Editing a nanobody against a DUF6314 protein

The starting design is a nanobody that lays its CDR3 loop across the strands of a DUF6314 domain-containing protein from Pseudooceanicola. Every structure and binding outcome here comes from computation, not experiment.

Target, possibly one domain of the protein: MNLNDFEGIWALERQVSNAIGPDAVFAGHARFVQDEEGLILTEEGRMTIEGQVPMQGVRQYLWRQEGADIVVLFDDGRFFHRFHPDGTPEAGHDCAPDVYQVAYDFTAWPVWTARWQVVGPRKDYLMTSRYTRA

Starting binder: QVQLVESGGGLVQAGGSLRLSCAASGFTLSGNDTHWYRQAPGKEREWVAAIYGDDGSTHYADSVKGRFTISRDNAKNTVYLQMNSLKPEDTAVYYCNVRVPLIGGYYQQYWGQGTQVTVSS

Backbone model:
């Protein structure tokens, strides 16, 4: 696959298993829209943190094609991670003081998943995610 | 109630300067990220600058680096955008965007109503 295969709208479901705080679930959409250099990913939906009222959550990244790889940037252009969009790629990122690790699974395309493990002084959670065409 | 109010926009000649303000009420700006966006007629909304709540670090779009400076005054609960060496292509409605962190890299976001900046040639 390449960057353009992600374009469009995906239904997104996430579960957060939090070792040092309440668990959470997220249900919403991931929208990949073209910009001048690749795609803008916007994820938007409802987050329900255990014991709290639901709230609207948003996050945004920039996705760029570099050779056979996808490079993911924060929306201010700083490097986040890179991966090959095939099979079950893994990537990591040190965002001091936190460490991020992601494992993607594209083997059931167009259904794909991401598993995030995030560890830091105030963070210790696993976030599992499933993307399906909307 | 959370409210963001931008001010300081107006008409200025090319080469001039303006300072935009984003004043917050109902929450504190320290500890939260503040971004400036702009939208010119017929164009998509464009990110301009950010100041991060945790360490106060600042970041800028390439189109404004060296000309624009973002800063925060915690005592006044206000973020500023100092815009120097203004060009006609800087003409836009400028929006303040504040992001309150959630788990998983998500955030709640709040927008101001915007302030018009017009740079005449």
């Amino acid at each position: 696959m390449n960057l353009n295969d992600f374009e469009g709208i995906w239904a997104l479901e996430r579960q957060v298993s939090n070792a040092i705080g309440p668990d959470a679930v997220f249900a919403g959409h991931a929208r990949f829209v073209q910009d001048e250099e690749g795609l803008i990913l916007t994820e938007e939906g409802r987050m329900t943190i255990e014991g709290q009222v639901p709230m609207q959550g948003v996050r945004q990244y920039l996705w760029r094609q570099e050779g056979a790889d996808i490079v993911v940037l924060f929306d201010d252009g700083r490097f986040f991670h890179r991966f090959h969009p095939d099979g079950t790629p893994e990537a990591g990122h040190d965002c001091a003081p936190d460490v991020y690790q992601v494992a993607y699974d594209f083997t059931a395309w167009p259904v794909w998943t991401a598993r995030w493990q995030v560890v830091g002084p105030r963070k210790d959670y696993l976030m599992t995610s499933r993307y399906t065409r909307a | 109630q959370v409210q963001l109010v931008e001010s300081g926009g107006g008409l200025v000649q090319a080469g001039g300067s303006l300072r935009l303000s984003c004043a917050a009420s109902g929450f504190t700006l320290s500890g939260n990220d503040t971004h400036w966006y702009r939208q010119a007629p017929g164009k998509e909304r464009e990110w301009v600058a950010a100041i991060y709540g945790d360490d106060g670090s600042t970041h800028y779009a390439d189109s404004v680096k060296g000309r624009f400076t973002i800063s925060r005054d915690n005592a006044k609960n206000t973020v500023y955008l100092q815009m120097n060496s203004l060009k006609p292509e800087d003409t836009a409605v400028y929006y303040c965007n504040v992001r309150v962190p959630l788990i998983g890299g998500y955030y709640q976001q709040y927008w101001g109503q915007g302030t018009q900046v017009t740079v005449s040639s």

Numbering is sequential along each chain, not an antibody scheme. Binder Leu102, Ile103, Tyr106 and Gln108 rest on the strands, and Tyr107 makes a backbone-to-backbone hydrogen bond with target Val58. Binder Trp47, Tyr52, His59 and Arg99 meet a charged target loop bearing Asp75, Asp76 and Arg78. This design is our current lead.

1. The first step changes binder Gly104 to Asp and Gly105 to Ser. Gly104's backbone hydrogen-bonds to target Arg59, while Gly105 only grazes the surface. Honestly, the prediction looks like a long step backward. No reliable pose emerges; the loop may need a glycine's flexibility, or may not tolerate the charge.

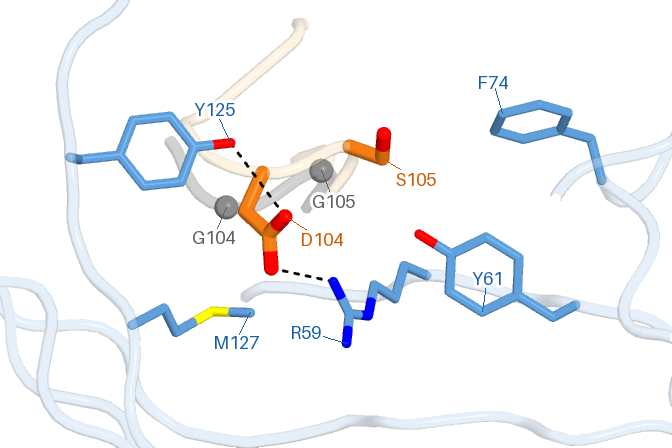
Gly104 to Asp and Gly105 to Ser, old side chains gray and new orange, with target Arg59, Tyr61 and Tyr125 in blue. Dashes in these pictures mark polar contacts in a single prediction; the description keeps to bonds found in a majority of the models.

2. Gly105 goes to Ile and Tyr106 to Asn. The tyrosine hydrogen-bonds to target Arg14 and Glu43 and lies against Phe26, Met47 and Gly57 through Arg59. The result is a large predicted regression from the current lead. Ile105 reaches target Arg14, Tyr61 and Met127, and Asn106 keeps the Arg14 bond but leaves Met47. Lost hydrophobic coverage may outweigh the gains.

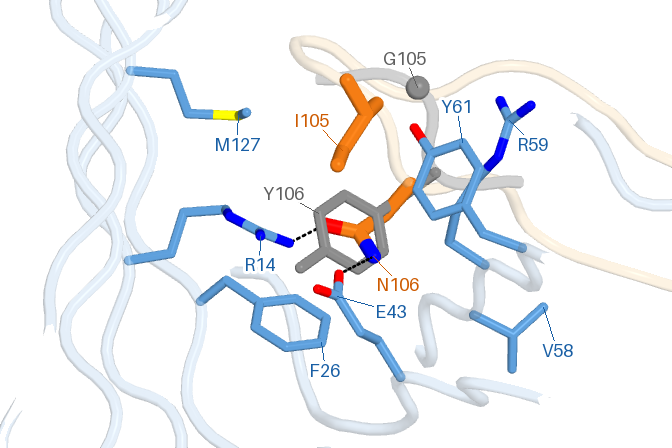
Gly105 to Ile and Tyr106 to Asn, with target Arg14, Phe26 and Tyr61.

3. Gly105 goes to Ser and Tyr106 to Ile, replacing the same lightly touching glycine and broadly engaged tyrosine. This variant is predicted to engage the target more strongly, and becomes the current lead. Ser105 only skims the surface, while Ile106 sits against target Arg14, Met47, Gly57 and Arg59. Tyrosine's hydrogen bonds seem dispensable, and a compact hydrophobe may fit better, though either edit could be responsible.

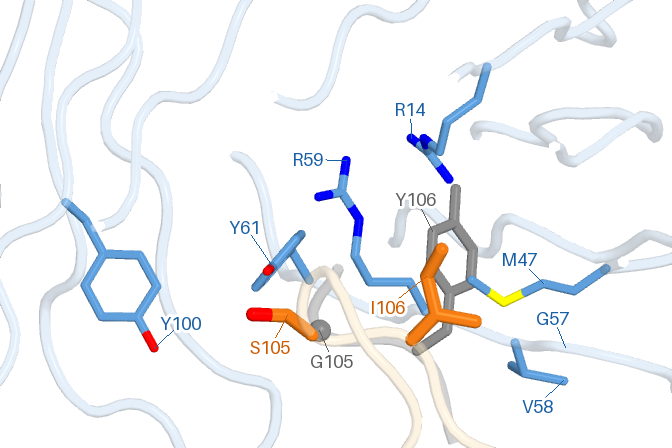
Gly105 to Ser and Tyr106 to Ile, with target Arg14, Met47 and Arg59.

4. Leu102, which rests on target Met47 and Met55, goes to Asp, and the lightly engaged Ser105 to Ala. With these edits, the modelled grip is far worse. The binder cannot be placed with confidence, plausibly because a carboxylate is a poor partner for the greasy methionines.

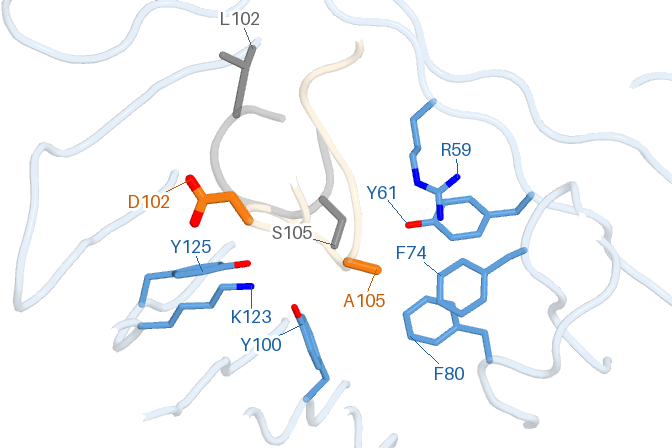
Leu102 to Asp and Ser105 to Ala, with target Arg59, Tyr61 and Tyr100.

5. Gly104 goes to Arg and Tyr107 to Val. The glycine now just brushes target Arg59, Tyr125 and Met127, and the tyrosine lies along target Val58. Predicted affinity falls steeply, with no dependable pose. Arginine may crowd the loop, or valine may be a poor substitute for the ring.

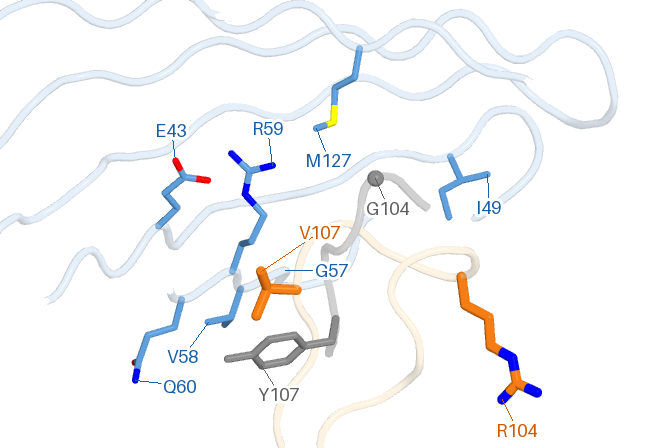
Gly104 to Arg and Tyr107 to Val, laid onto the earlier pose, with target Val58, Arg59 and Met127.

6. Tyr52, hydrogen-bonded to target Asp76, goes to Trp, and Arg99, salt-bridged to target Asp75, to Leu. In the model, this looks like a major setback. Neither new residue holds a steady contact, and binder Trp47 also leaves target Asp76. The acidic loop probably needs the polar partners it has lost.

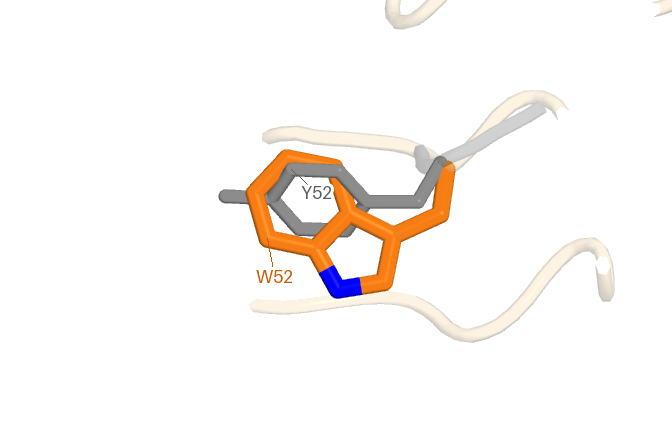
Tyr52 to Trp, with the old binder laid onto the new pose and no target residue near enough to draw.

7. Binder His59, at the fringe of target Asp76 and Arg78, goes to Tyr, and the scarcely engaged Gly104 to Val. The prediction is a severe regression. Tyr59 settles against both loop residues, and Val104 meets target Val16, Tyr125 and Met127. Binder Ile103, however, trades target Asn18 and Tyr125 for Met47, suggesting that the valine displaces its neighbour.

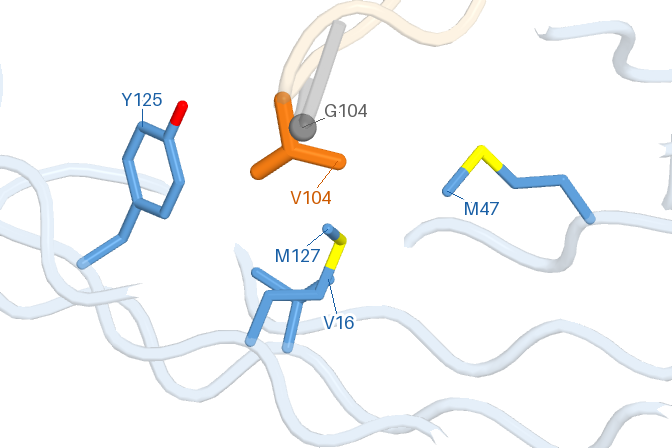
Gly104 to Val, with target Val16, Tyr125 and Met127.

8. Leu102 goes to Phe and Ile103 to Leu. The former covers target Met47 and Met55, the latter target Val16, Asn18 and Tyr125. The variant is expected to bind far less strongly than the current lead. Both positions keep the same partners, so the contacts do not explain the loss.

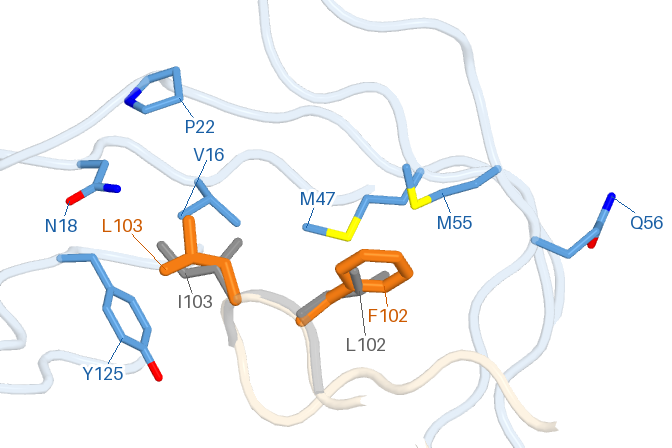
Leu102 to Phe and Ile103 to Leu, with target Val16, Asn18, Met47 and Met55.

9. Gly104, still hardly in contact, goes to Gln, and Gln109, which leans on target Val58, to Phe. The computed grip is much weaker. Phe109 keeps that contact, and Gln104 reaches target Tyr100, Trp116 and Met127 and hydrogen-bonds to Tyr125. But binder Trp47 and Tyr52 lose target Asp76, and Ile103 loses target Asn18, as though accommodating glutamine shifts the binder.

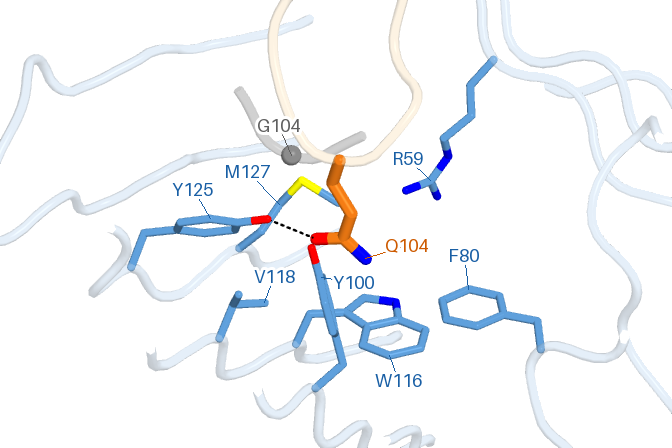
Gly104 to Gln, with target Tyr100, Trp116 and Tyr125.

10. Ile103, seated on target Val16, Asn18 and Tyr125, goes to Asp, and Tyr107, paired with target Val58, to Gly. Predicted affinity drops sharply, and the pose is uncertain. A charge on a largely nonpolar patch and a floppier pairing segment could each be costly.

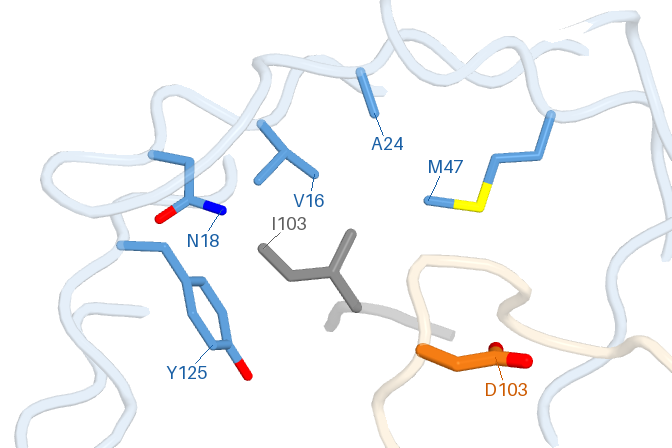
Ile103 to Asp, laid onto the earlier pose, with target Val16, Asn18 and Tyr125.

11. Binder His59, grazing target Asp76 and Arg78, goes to Tyr, and Tyr107, alongside target Val58, to Phe. This looks like an improvement in the prediction, and becomes the current lead. Tyr59 lies against both loop residues, while Phe107 preserves the backbone bond and contact with target Val58. The larger ring at 59 may supply the gain, though the edits are not separated. Its presence here also points to Val104 as the trouble in step 7.

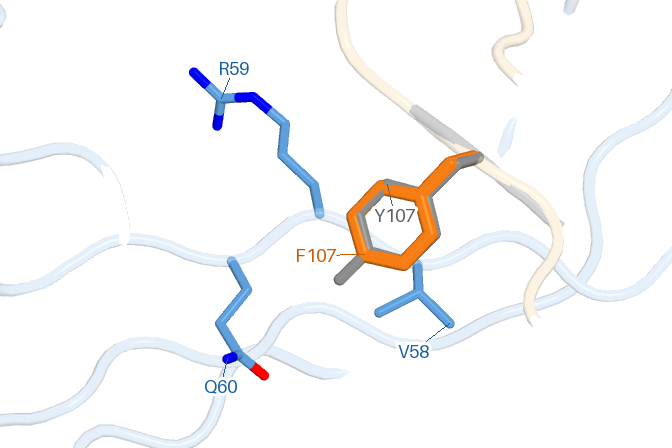
Tyr107 to Phe, with target Val58, Arg59 and Gln60.

12. Arg99, the partner of target Asp75, goes to Tyr, and Ile106, now against target Met47, Gly57 and Arg59, to Pro. The model shows a large regression from the current lead and offers no trustworthy pose. Tyrosine cannot form the salt bridge, and proline may distort the backbone beside binder Phe107.

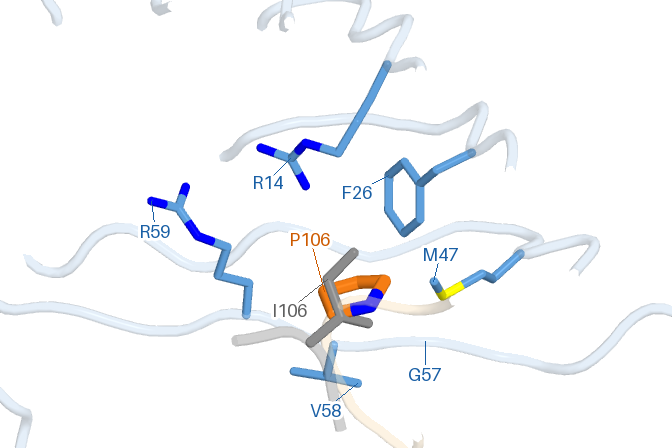
Ile106 to Pro, laid onto the earlier pose, with target Met47, Gly57 and Arg59.

13. Leu102 goes to Asn and Ile106 to Ser, replacing hydrophobes that share target Met47. The variant is predicted to engage far less strongly. It adopts a different pose, with Asn102 almost out of contact and Ser106 hydrogen-bonding to target Arg14, Glu43 and Arg59. Those bonds apparently cannot repay the lost nonpolar burial.

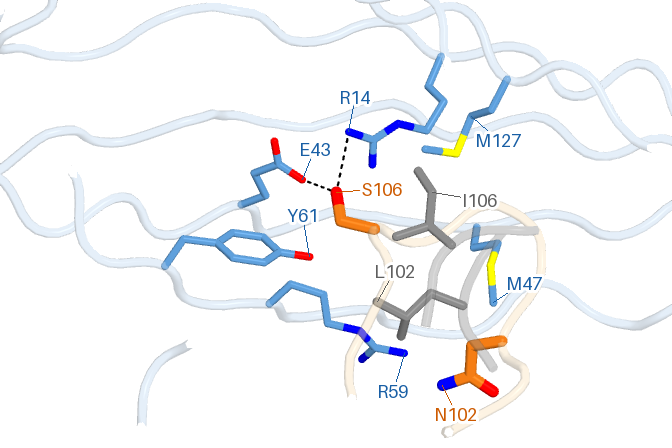
Leu102 to Asn and Ile106 to Ser, with the old binder laid onto the new pose, beside target Arg14, Glu43 and Met47.

14. Binder Tyr59, resting on target Asp76 and Arg78, goes to Phe, and Gly104, just short of target Tyr125 and Met127, to Tyr. The modelled grip is far poorer, and no convincing placement is found. Given the earlier substitutions at 104, bulk there is the likelier cause, though the missing hydroxyl at 59 may contribute.

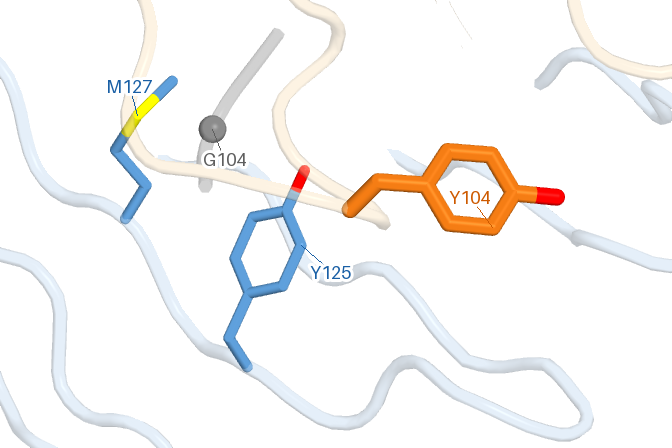
Gly104 to Tyr, laid onto the earlier pose, with target Tyr125 and Met127.

15. Binder Tyr59, on the charged loop, goes to Lys, and Phe107, on target Val58, back to Tyr. Expected affinity falls a long way. Tyr107 keeps the same contacts. Lys59 forms a salt bridge with target Asp76 but sits close to target Arg78, so repulsion and loss of the ring may outweigh the new attraction.

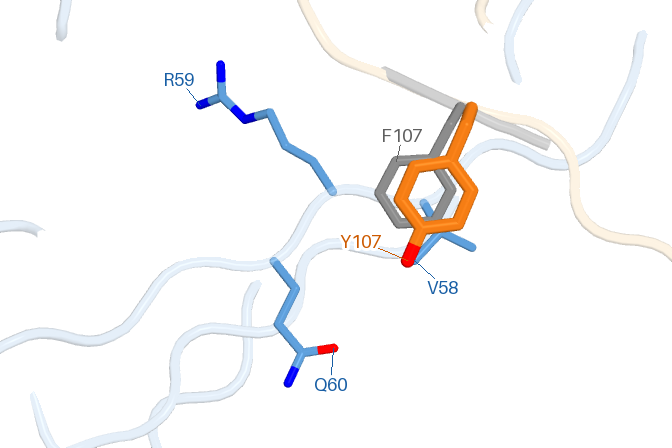
Phe107 to Tyr, with target Val58, Arg59 and Gln60.

16. Ser105, which only skims the target, goes to Ile, and Phe107, on target Val58, to Tyr. The prediction looks like a big step backward. Ile105 contacts target Arg59, Tyr61, Tyr100 and Met127, and Tyr107 adds target Arg59. These gains leave the result unexplained, although Ile105 also featured in the loss at step 2.

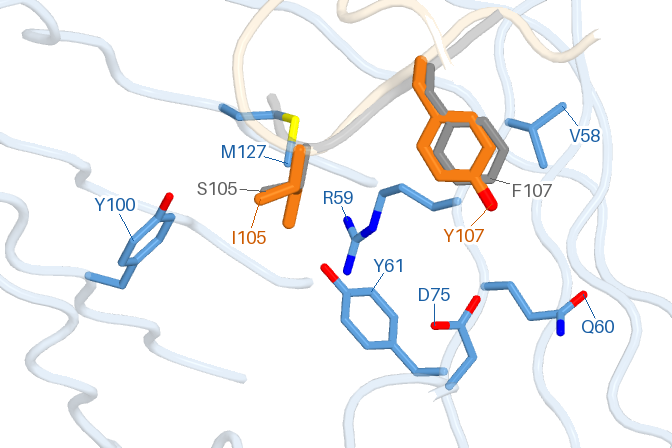
Ser105 to Ile and Phe107 to Tyr, with target Val58, Arg59, Tyr61 and Tyr100.

17. Tyr52, hydrogen-bonded to target Asp76, goes to Val, and Phe107, paired with target Val58, to Leu. The computed result is a steep regression, without a well-defined pose. Valine's side chain cannot make that hydrogen bond, and leucine may support the pairing less well than a ring.

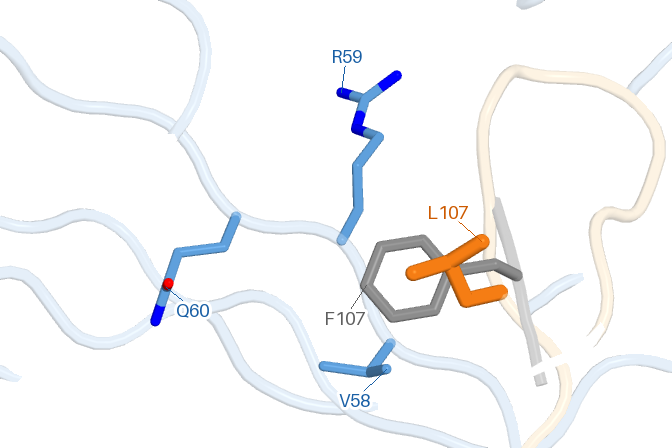
Phe107 to Leu, with target Val58, Arg59 and Gln60.

The best design is the one from step 11, predicted to bind far better than the start. It carries His59 to Tyr, Gly105 to Ser, Tyr106 to Ile and Tyr107 to Phe.

Final binder: QVQLVESGGGLVQAGGSLRLSCAASGFTLSGNDTHWYRQAPGKEREWVAAIYGDDGSTYYADSVKGRFTISRDNAKNTVYLQMNSLKPEDTAVYYCNVRVPLIGSIFQQYWGQGTQVTVSS

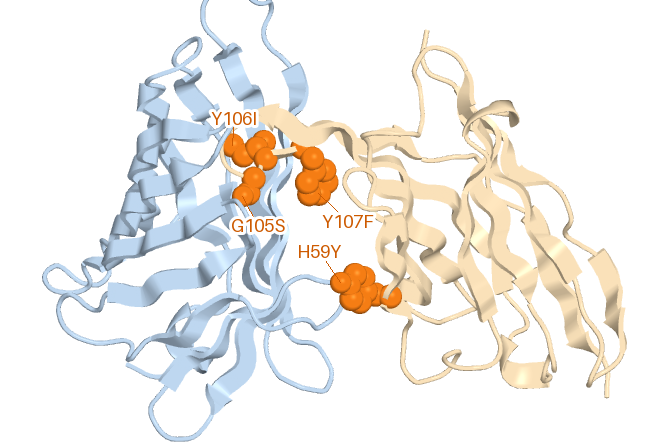
The final complex, target pale blue and binder pale orange, with side chains that differ from the start as orange spheres.

Because the edits came in pairs, preferences at single positions are inferences. Over the target's strands, the predictions favor aliphatic binder residues: Leu102 on target Met47 and Met55, Ile103 on target Val16, Asn18 and Tyr125, and Ile106 on target Met47, Gly57 and Arg59. They favor an aromatic at 107, its backbone paired with target Val58, with binder Gln108 and Gln109 extending the contact. At the charged loop, they favor binder Arg99 for target Asp75, Trp47 and Tyr52 for target Asp76, and a neutral Tyr59 spanning target Asp76 and Arg78.

The predictions also favor keeping glycine at binder position 104 and a small residue at 105. They disfavor small polar or acidic replacements for the aliphatic residues, a positive charge beside target Arg78, and bulk at 104 or 105, even when it adds contacts.